The starting design was an 85-residue helical minibinder against the transcriptional regulator CtsR from Bacillota.

Starting design: DKEELLEKAKDRFKEILMSLDPEFLKKNPVAKVFYKVFVKNKKSFLENNPDASDEELEKKFEEDIEKFEEQLKPVLKNEREEEKQ

Target sequence: MPTIADYIAEYIRVLFAESDDVYIEIQRNDLAAKFGCAPSQINYVLATRFTTQSGFVVESRRGGGGFIRIFKLSAEQPGDLLRECYRRIGTSISAADVRSIIVHLTEEQILSEREALMMYAAVDDATLNLDSAWRNRLRANILKAMLASLARQCKRKGDADHDLRKV

Structure prediction before any mutation:
């Protein structure tokens, strides 16, 4: 049987299906009232169902009226390549495959050279210092987090002229 | 026939939704969410239980419809009170 968390998660997914934006904003207390639960239950749903591994990034503002921003990494906005890369990472990725992704994003001018160098350093084998299986899983999570951050930046610049890189 | 049983269960749950909130398809996204979760749950059950008999499926779906209704009623009550304010 589904739990209240399952219904809350599906409601959020319906909001995404009805929105053209990469993110939605929800007031935590309004959502909690709608489902007759405590705001802490909303936090639980976000932490367990809307993860970087599932293709979401959640930002919350404690003092700003209880708003929650949920970003979905999808193909429908600038950064279709970011979405494709995100989907292909899966739960585990080697250092060689990460390099392939970063090179491709740099060639498409989504990453600057400086950004690419920082990303290599962050996910390098020496940096992660774990057994290879755990290292590859952590590398995937870190890379997904970095791609999600880029997607938020692209959303803010998404309406910009696509010709800017030609100049 | 598993597809026929699924369609019967979907129709019965939709009837329950209509009896609890006759305008749910027009105004109440929460009831729509409950319908979607019900359908997804029953499809997953069919996929995970390919050898279940038609009798077992009918009994399971009927039992689950009652449980879904119990989960739904308090949420719809909260929704109506919220709209009145």
């Amino acid at each position: 049987m589904p739990t209240i968390a399952d219904y809350i998660a599906e409601y959020i997914r319906v909001l995404f299906a009805e929105s053209d934006d990469v993110y939605i904003e929800i007031q935590r207390n309004d959502l909690a009232a709608k489902f007759g639960c405590a705001p802490s239950q909303i936090n639980y749903v976000l932490a367990t169902r809307f993860t970087t591994q599932s293709g979401f990034v959640v930002e919350s503002r404690r003092g700003g009226g209880g708003f929650i921003r949920i970003f979905k990494l999808s193909a429908e906005q600038p950064g279709d390549l970011l979405r494709e890369c995100y989907r292909r990472i899966g739960t585990s990725i080697s250092a060689a495959d990460v390099r392939s992704i970063i090179v491709h994003l740099t060639e498409e001018q989504i990453l600057s050279e400086r950004e690419a160098l920082m990303m290599y350093a962050a996910v390098d084998d020496a940096t992660l210092n774990l057994d290879s299986a755990w290292r590859n899983r952590l590398r995937a999570n870190i890379l997904k987090a970095m791609l999600a951050s880029l997607a938020r930046q692209c959303k803010r610049k998404g309406d910009a002229d696509h010709d800017l890189r030609k100049v | 026939d598993k597809e026929e049983l699924l369609e019967k269960a979907k129709d019965r749950f939709k009837e329950i939704l209509m009896s609890l909130d006759p305008e749910f398809l027009k105004k109440n996204p929460v009831a729509k969410v409950f319908y979607k979760v019900f359908v997804k749950n029953k499809k997953s059950f069919l996929e995970n239980n390919p050898d279940a008999s038609d009798e077992e499926l009918e009994k399971k779906f009927e039992e689950d419809i009652e449980k879904f209704e119990e989960q739904l009623k308090p949420v719809l009550k909260n929704e109506r009170e919220e709209e009145k304010q």

Binder helix 2 lay against the target helix bearing Y7, E10, Y11 and V14. Helix 3 ran from the target's N-terminal M1 and P2, past Y7, to K34 and F35. All structures and outcomes here were computed, and none was confirmed by experiment. Each trial mutated the best design so far, termed the incumbent.

## Trial 1: Q71->F

Binder Q71, in helix 3, rested against target Y7 and hydrogen-bonded to it and to the P2 backbone. The model suggested that Q71->F lowered affinity, and the starting design was kept. The variant could not be placed reliably, but a phenylalanine side chain can form neither hydrogen bond, which may explain the loss.

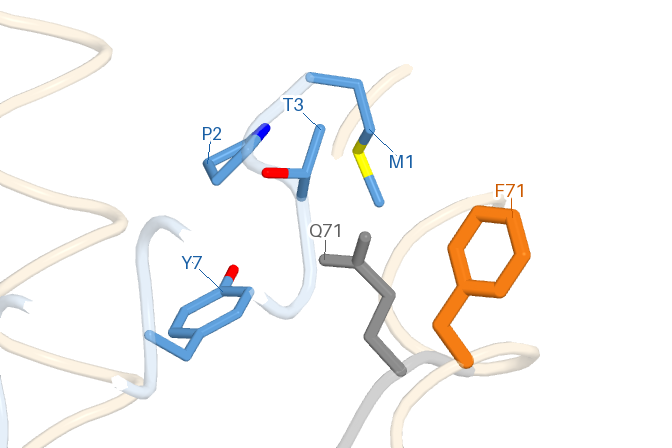
Q71->F near target M1, P2, T3 and Y7, with the old side chain gray, the new one orange and target residues blue. In every panel, a dashed line is a polar contact in that particular model; the discussion ignores those that don't recur across predictions.

## Trial 2: F34->L

Binder F34, in helix 2, leaned on target Y7. Bearing F34->L, the binder was predicted to bind less strongly, so the mutation was dropped. No dependable pose emerged. Leucine is still hydrophobic but may meet the tyrosine less well than an aromatic ring does.

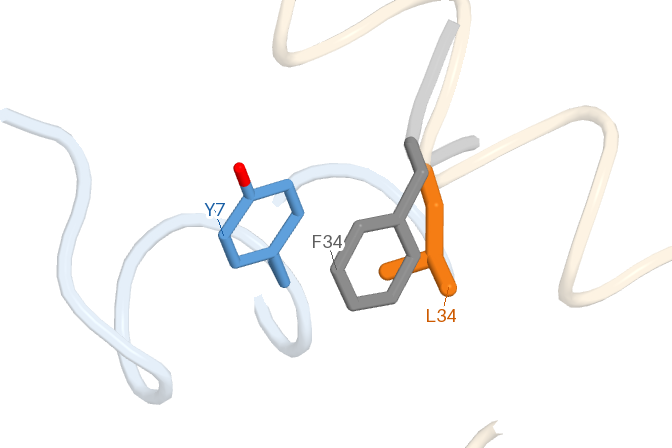
F34->L beside target Y7.

## Trial 3: V33->Y

Binder V33, in helix 2, sat among target Y7, E10 and Y11. In predicted binding, V33->Y made the binder inferior to the incumbent, and it was rejected. Its placement was uncertain, though tyrosine was plausibly too bulky for a site so close to the target helix.

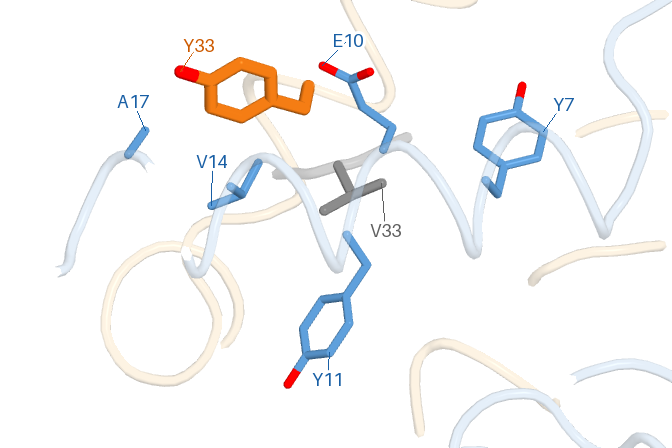
V33->Y with target Y7, E10, Y11, V14 and A17.

## Trial 4: E82->L

Binder E82, late in helix 3, only grazed target D30, A33 and K34. With E82->L in place, modelled binding was stronger, and this variant became the incumbent.

L82 packed against target K34. Binder V75 also gained contact with that lysine, binder N78 hydrogen-bonded to its backbone, and binder V30 reached target Y11, although binder Q71 lost its bond to target P2. Leucine probably suited the lysine's aliphatic stem, and removing a negative charge near target D30 may have helped.

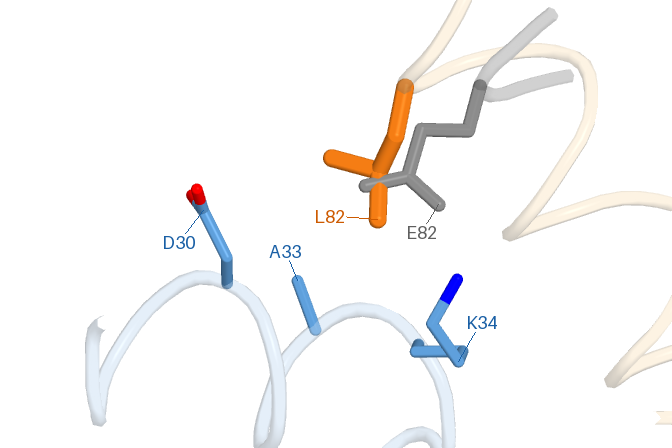
E82->L with target D30, A33 and K34.

## Trial 5: F34->V

This mutation put a small, branched side chain where binder F34 met target Y7. The F34->V variant was predicted to engage the target far less strongly than the incumbent and was discarded. It yielded no trustworthy pose. Together with the leucine result, this suggested that smaller aliphatic groups could not replace the ring.

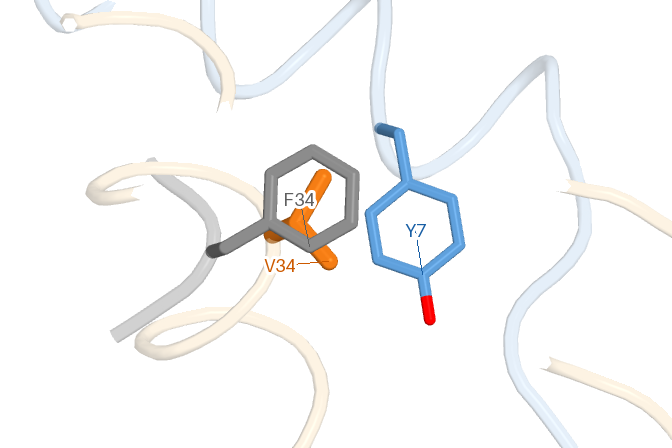
F34->V beside target Y7.

## Trial 6: V37->Y

Binder V37, in helix 2, contacted target P2, Y7 and E10. The binder bearing V37->Y was computed to engage the target far less tightly, so the incumbent stayed. The model found no reliable arrangement, perhaps because a large ring could not fit where valine had nestled.

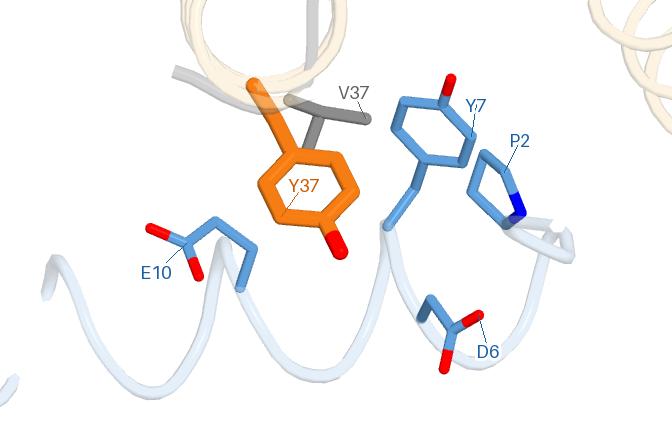
V37->Y with target P2, D6, Y7 and E10.

## Trial 7: N41->Q

Binder N41, in helix 2, lightly brushed target P2. The model suggested that N41->Q left affinity lower than before, and it was not retained.

Q41 packed against target P2, and binder Q71 regained its backbone bond there. However, binder V30, V75 and N78 lost contacts with target Y11, K34 and the A33 backbone, respectively. The longer side chain may have shifted the binder toward one end of the site at the expense of the other.

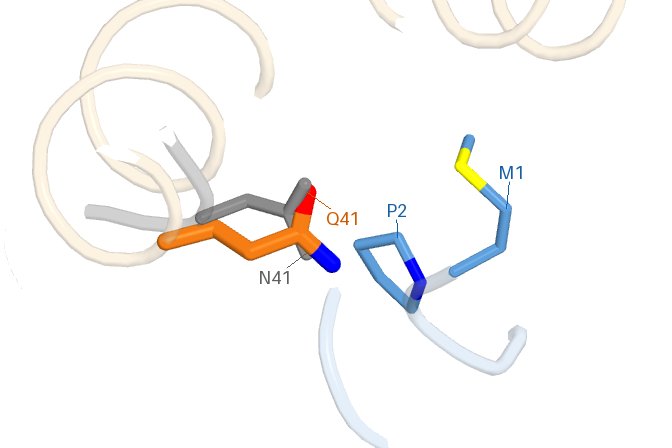
N41->Q with target M1 and P2.

## Trial 8: V33->T + K36->R

In helix 2, binder V33 touched target Y7, E10, Y11 and V14, while binder K36 scarcely reached E10 and V14. Bearing V33->T + K36->R, the binder was predicted to bind more strongly, and both mutations were carried forward.

T33 kept the valine's contacts except V14. R36 lay against target E10 and V14 and formed a salt bridge with E10. Binder K32 gained packing with target V14 and E18, while binder K40 came near the like-charged target R13. Arginine's reach offered a plausible explanation, but neither mutation was tested alone.

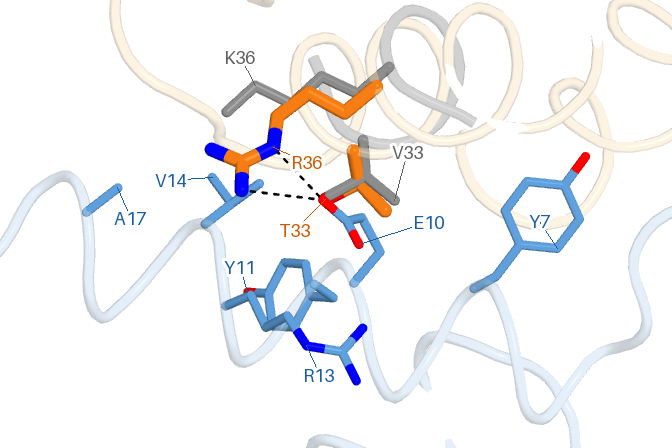
V33->T + K36->R with target Y7, E10, Y11, R13, V14 and A17.

## Trial 9: K32->M + F68->V

Binder K32, in helix 2, lay against target V14 and formed a salt bridge with E18. Binder F68, in helix 3, covered target M1 and P2. In computed binding, K32->M + F68->V made the binder far inferior to the incumbent, and the pair was rejected.

M32 held no steady contact, and V68 only skimmed target M1 and Y7. Binder D64 gained contact with target M1, but binder Q71 lost its bond to the target P2 backbone. The missing salt bridge, the reduced packing or both could have been responsible.

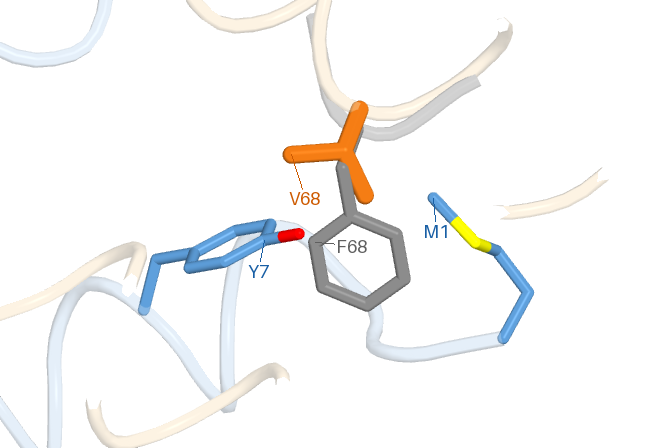
F68->V near target M1 and Y7, with the old binder laid onto the new pose.

## Trial 10: P29->I

Binder P29, in helix 2, touched target Y11 and L15. With P29->I in place, predicted binding was stronger, and the variant became the incumbent. I29 kept both contacts and added target V14 and E18, so the larger hydrophobic side chain probably covered this face of the helix more fully.

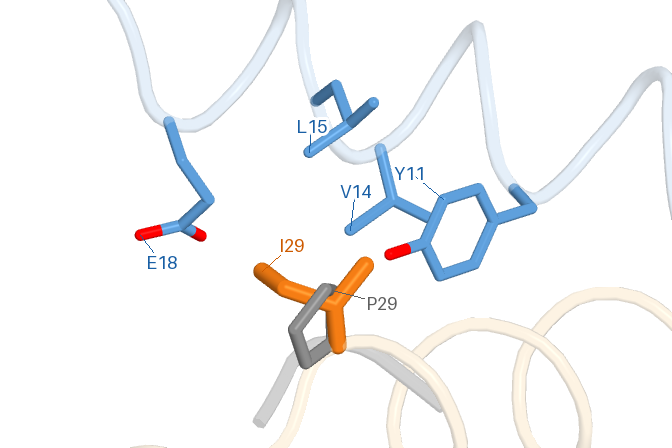
P29->I with target Y11, V14, L15 and E18.

## Trial 11: D64->T

Binder D64, in helix 3, made only glancing contact with target M1. In the model, the D64->T variant engaged the target about as strongly as the incumbent, which was retained. T64 touched M1 just as lightly, suggesting that neither side chain contributed much.

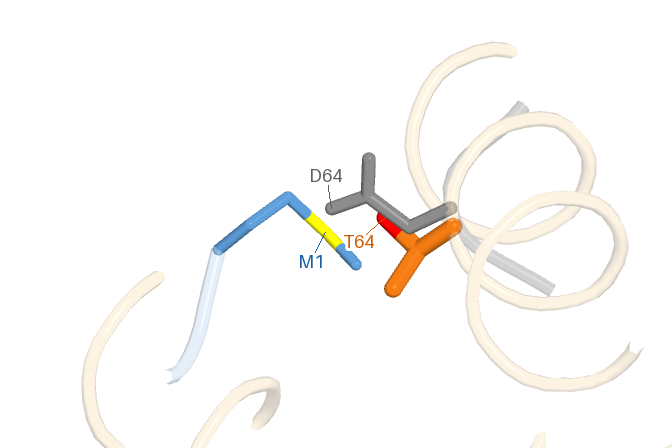
D64->T beside target M1.

## Trial 12: E79->R

Binder E79, in helix 3, formed a salt bridge with target K34. The binder bearing E79->R was expected to engage the target far less tightly and was discarded.

R79 had no stable partner. Binder V75 also lost its packing against target K34, and binder N78 lost its backbone bonds to target A33 and K34. Reversing the charge probably repelled the lysine and loosened this end of the interface.

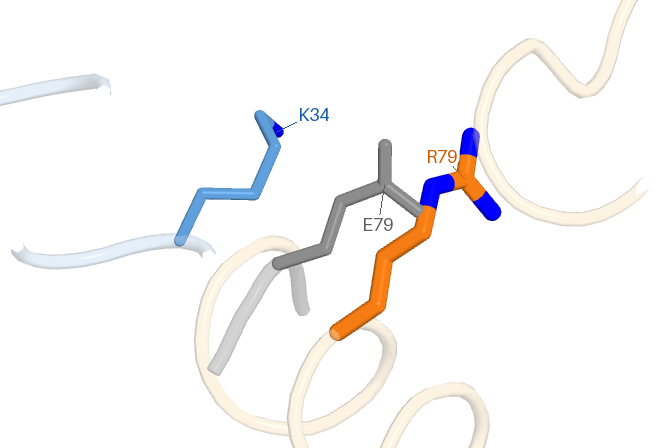
E79->R beside target K34.

## Trial 13: D11->N + K40->R

Binder D11, in helix 1, had no consistent target contact. Binder K40, in helix 2, packed and formed a salt bridge with target E10, close to target R13. The model suggested that D11->N + K40->R left affinity about where it was, and neither was kept.

N11 remained unengaged. R40 lost the packing but preserved both the salt bridge and the nearness to R13, so the charge balance probably changed little.

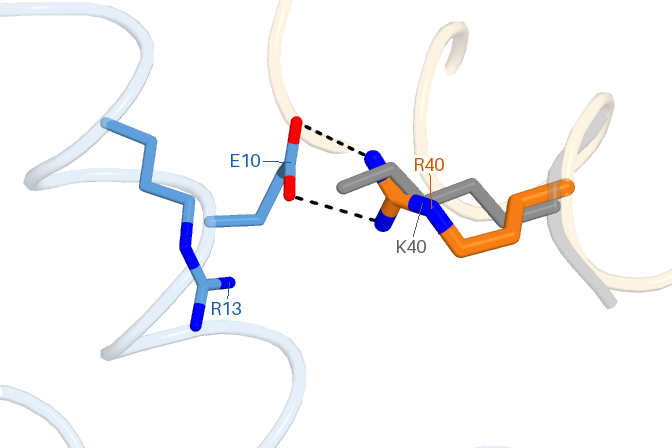
K40->R with target E10 and R13.

## Trial 14: K10->L

Binder K10, in helix 1, made no lasting contact with the target. Bearing K10->L, the binder bound with roughly unchanged predicted strength, and the incumbent stood. L10 also stayed off the interface, which likely explained the result, although binder T33 lost contact with target Y7.

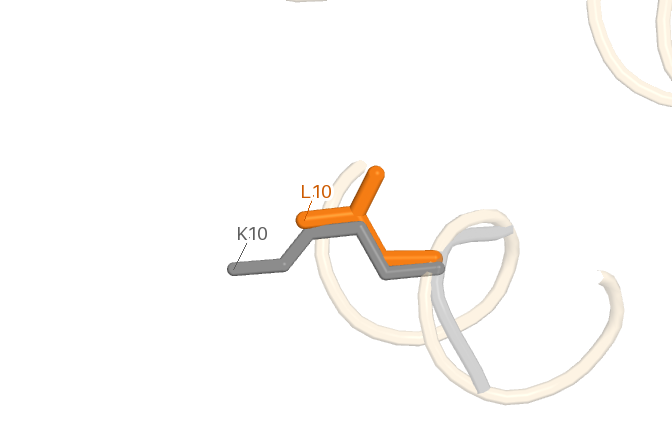
K10->L with the old binder laid onto the new pose and no target residue near enough to draw.

## Trial 15: N41->D

In the incumbent, binder N41 rested against target P2. In modelled binding, N41->D put the binder on par with the incumbent, and it was not adopted. D41 kept that contact, while binder T33 lost its packing with target Y7. Since aspartate matches asparagine in size and glutamine is longer, length seemed to matter more here than charge.

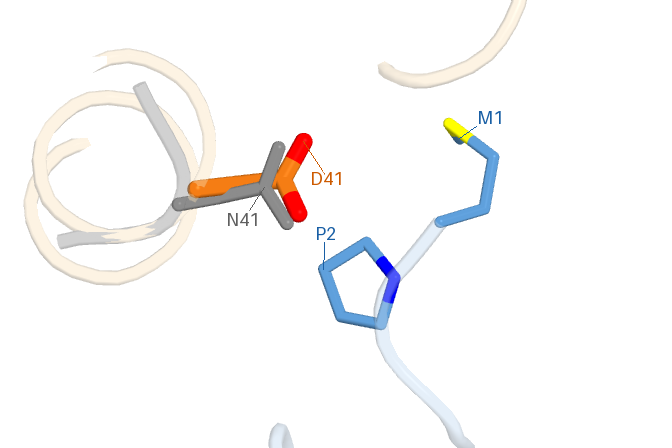
N41->D with target M1 and P2.

## The final design and what the target favors

The best design came from trial 10 and carried P29->I + V33->T + K36->R + E82->L. Its interface was modelled with confidence, and its predicted binding was far better than at the start.

Final design: DKEELLEKAKDRFKEILMSLDPEFLKKNIVAKTFYRVFVKNKKSFLENNPDASDEELEKKFEEDIEKFEEQLKPVLKNERELEKQ

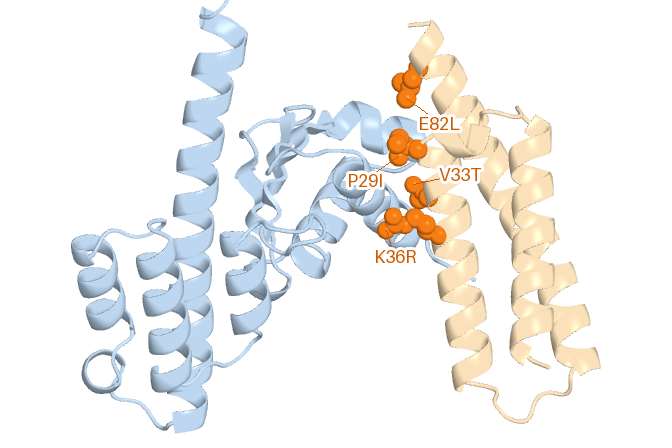
The final complex, with the target pale blue, the binder pale orange and side chains that differ from the start as orange spheres.

At the center of the interface, the predictions favored surrounding target P2 and Y7 with an aromatic residue at binder position 34, a hydrogen-bonding glutamine at 71 and compact side chains at 33 and 37. Along the same target helix, they favored isoleucine at binder position 29, over target Y11, V14 and L15. Positive residues at binder positions 32, 36 and 40 paired with target E18 and E10, and binder F68 covered the target's N-terminus, though these four positions were changed only in double mutants. Around target K34, the preferred binder combined an acid at 79, leucine at 82 and hydrogen bonds from N78 to the target backbone.

The predictions disfavored tyrosine at binder position 33 or 37, smaller aliphatic residues at 34, the longer glutamine at 41, phenylalanine at 71, a positive charge at 79, and the joint loss of K32 and F68.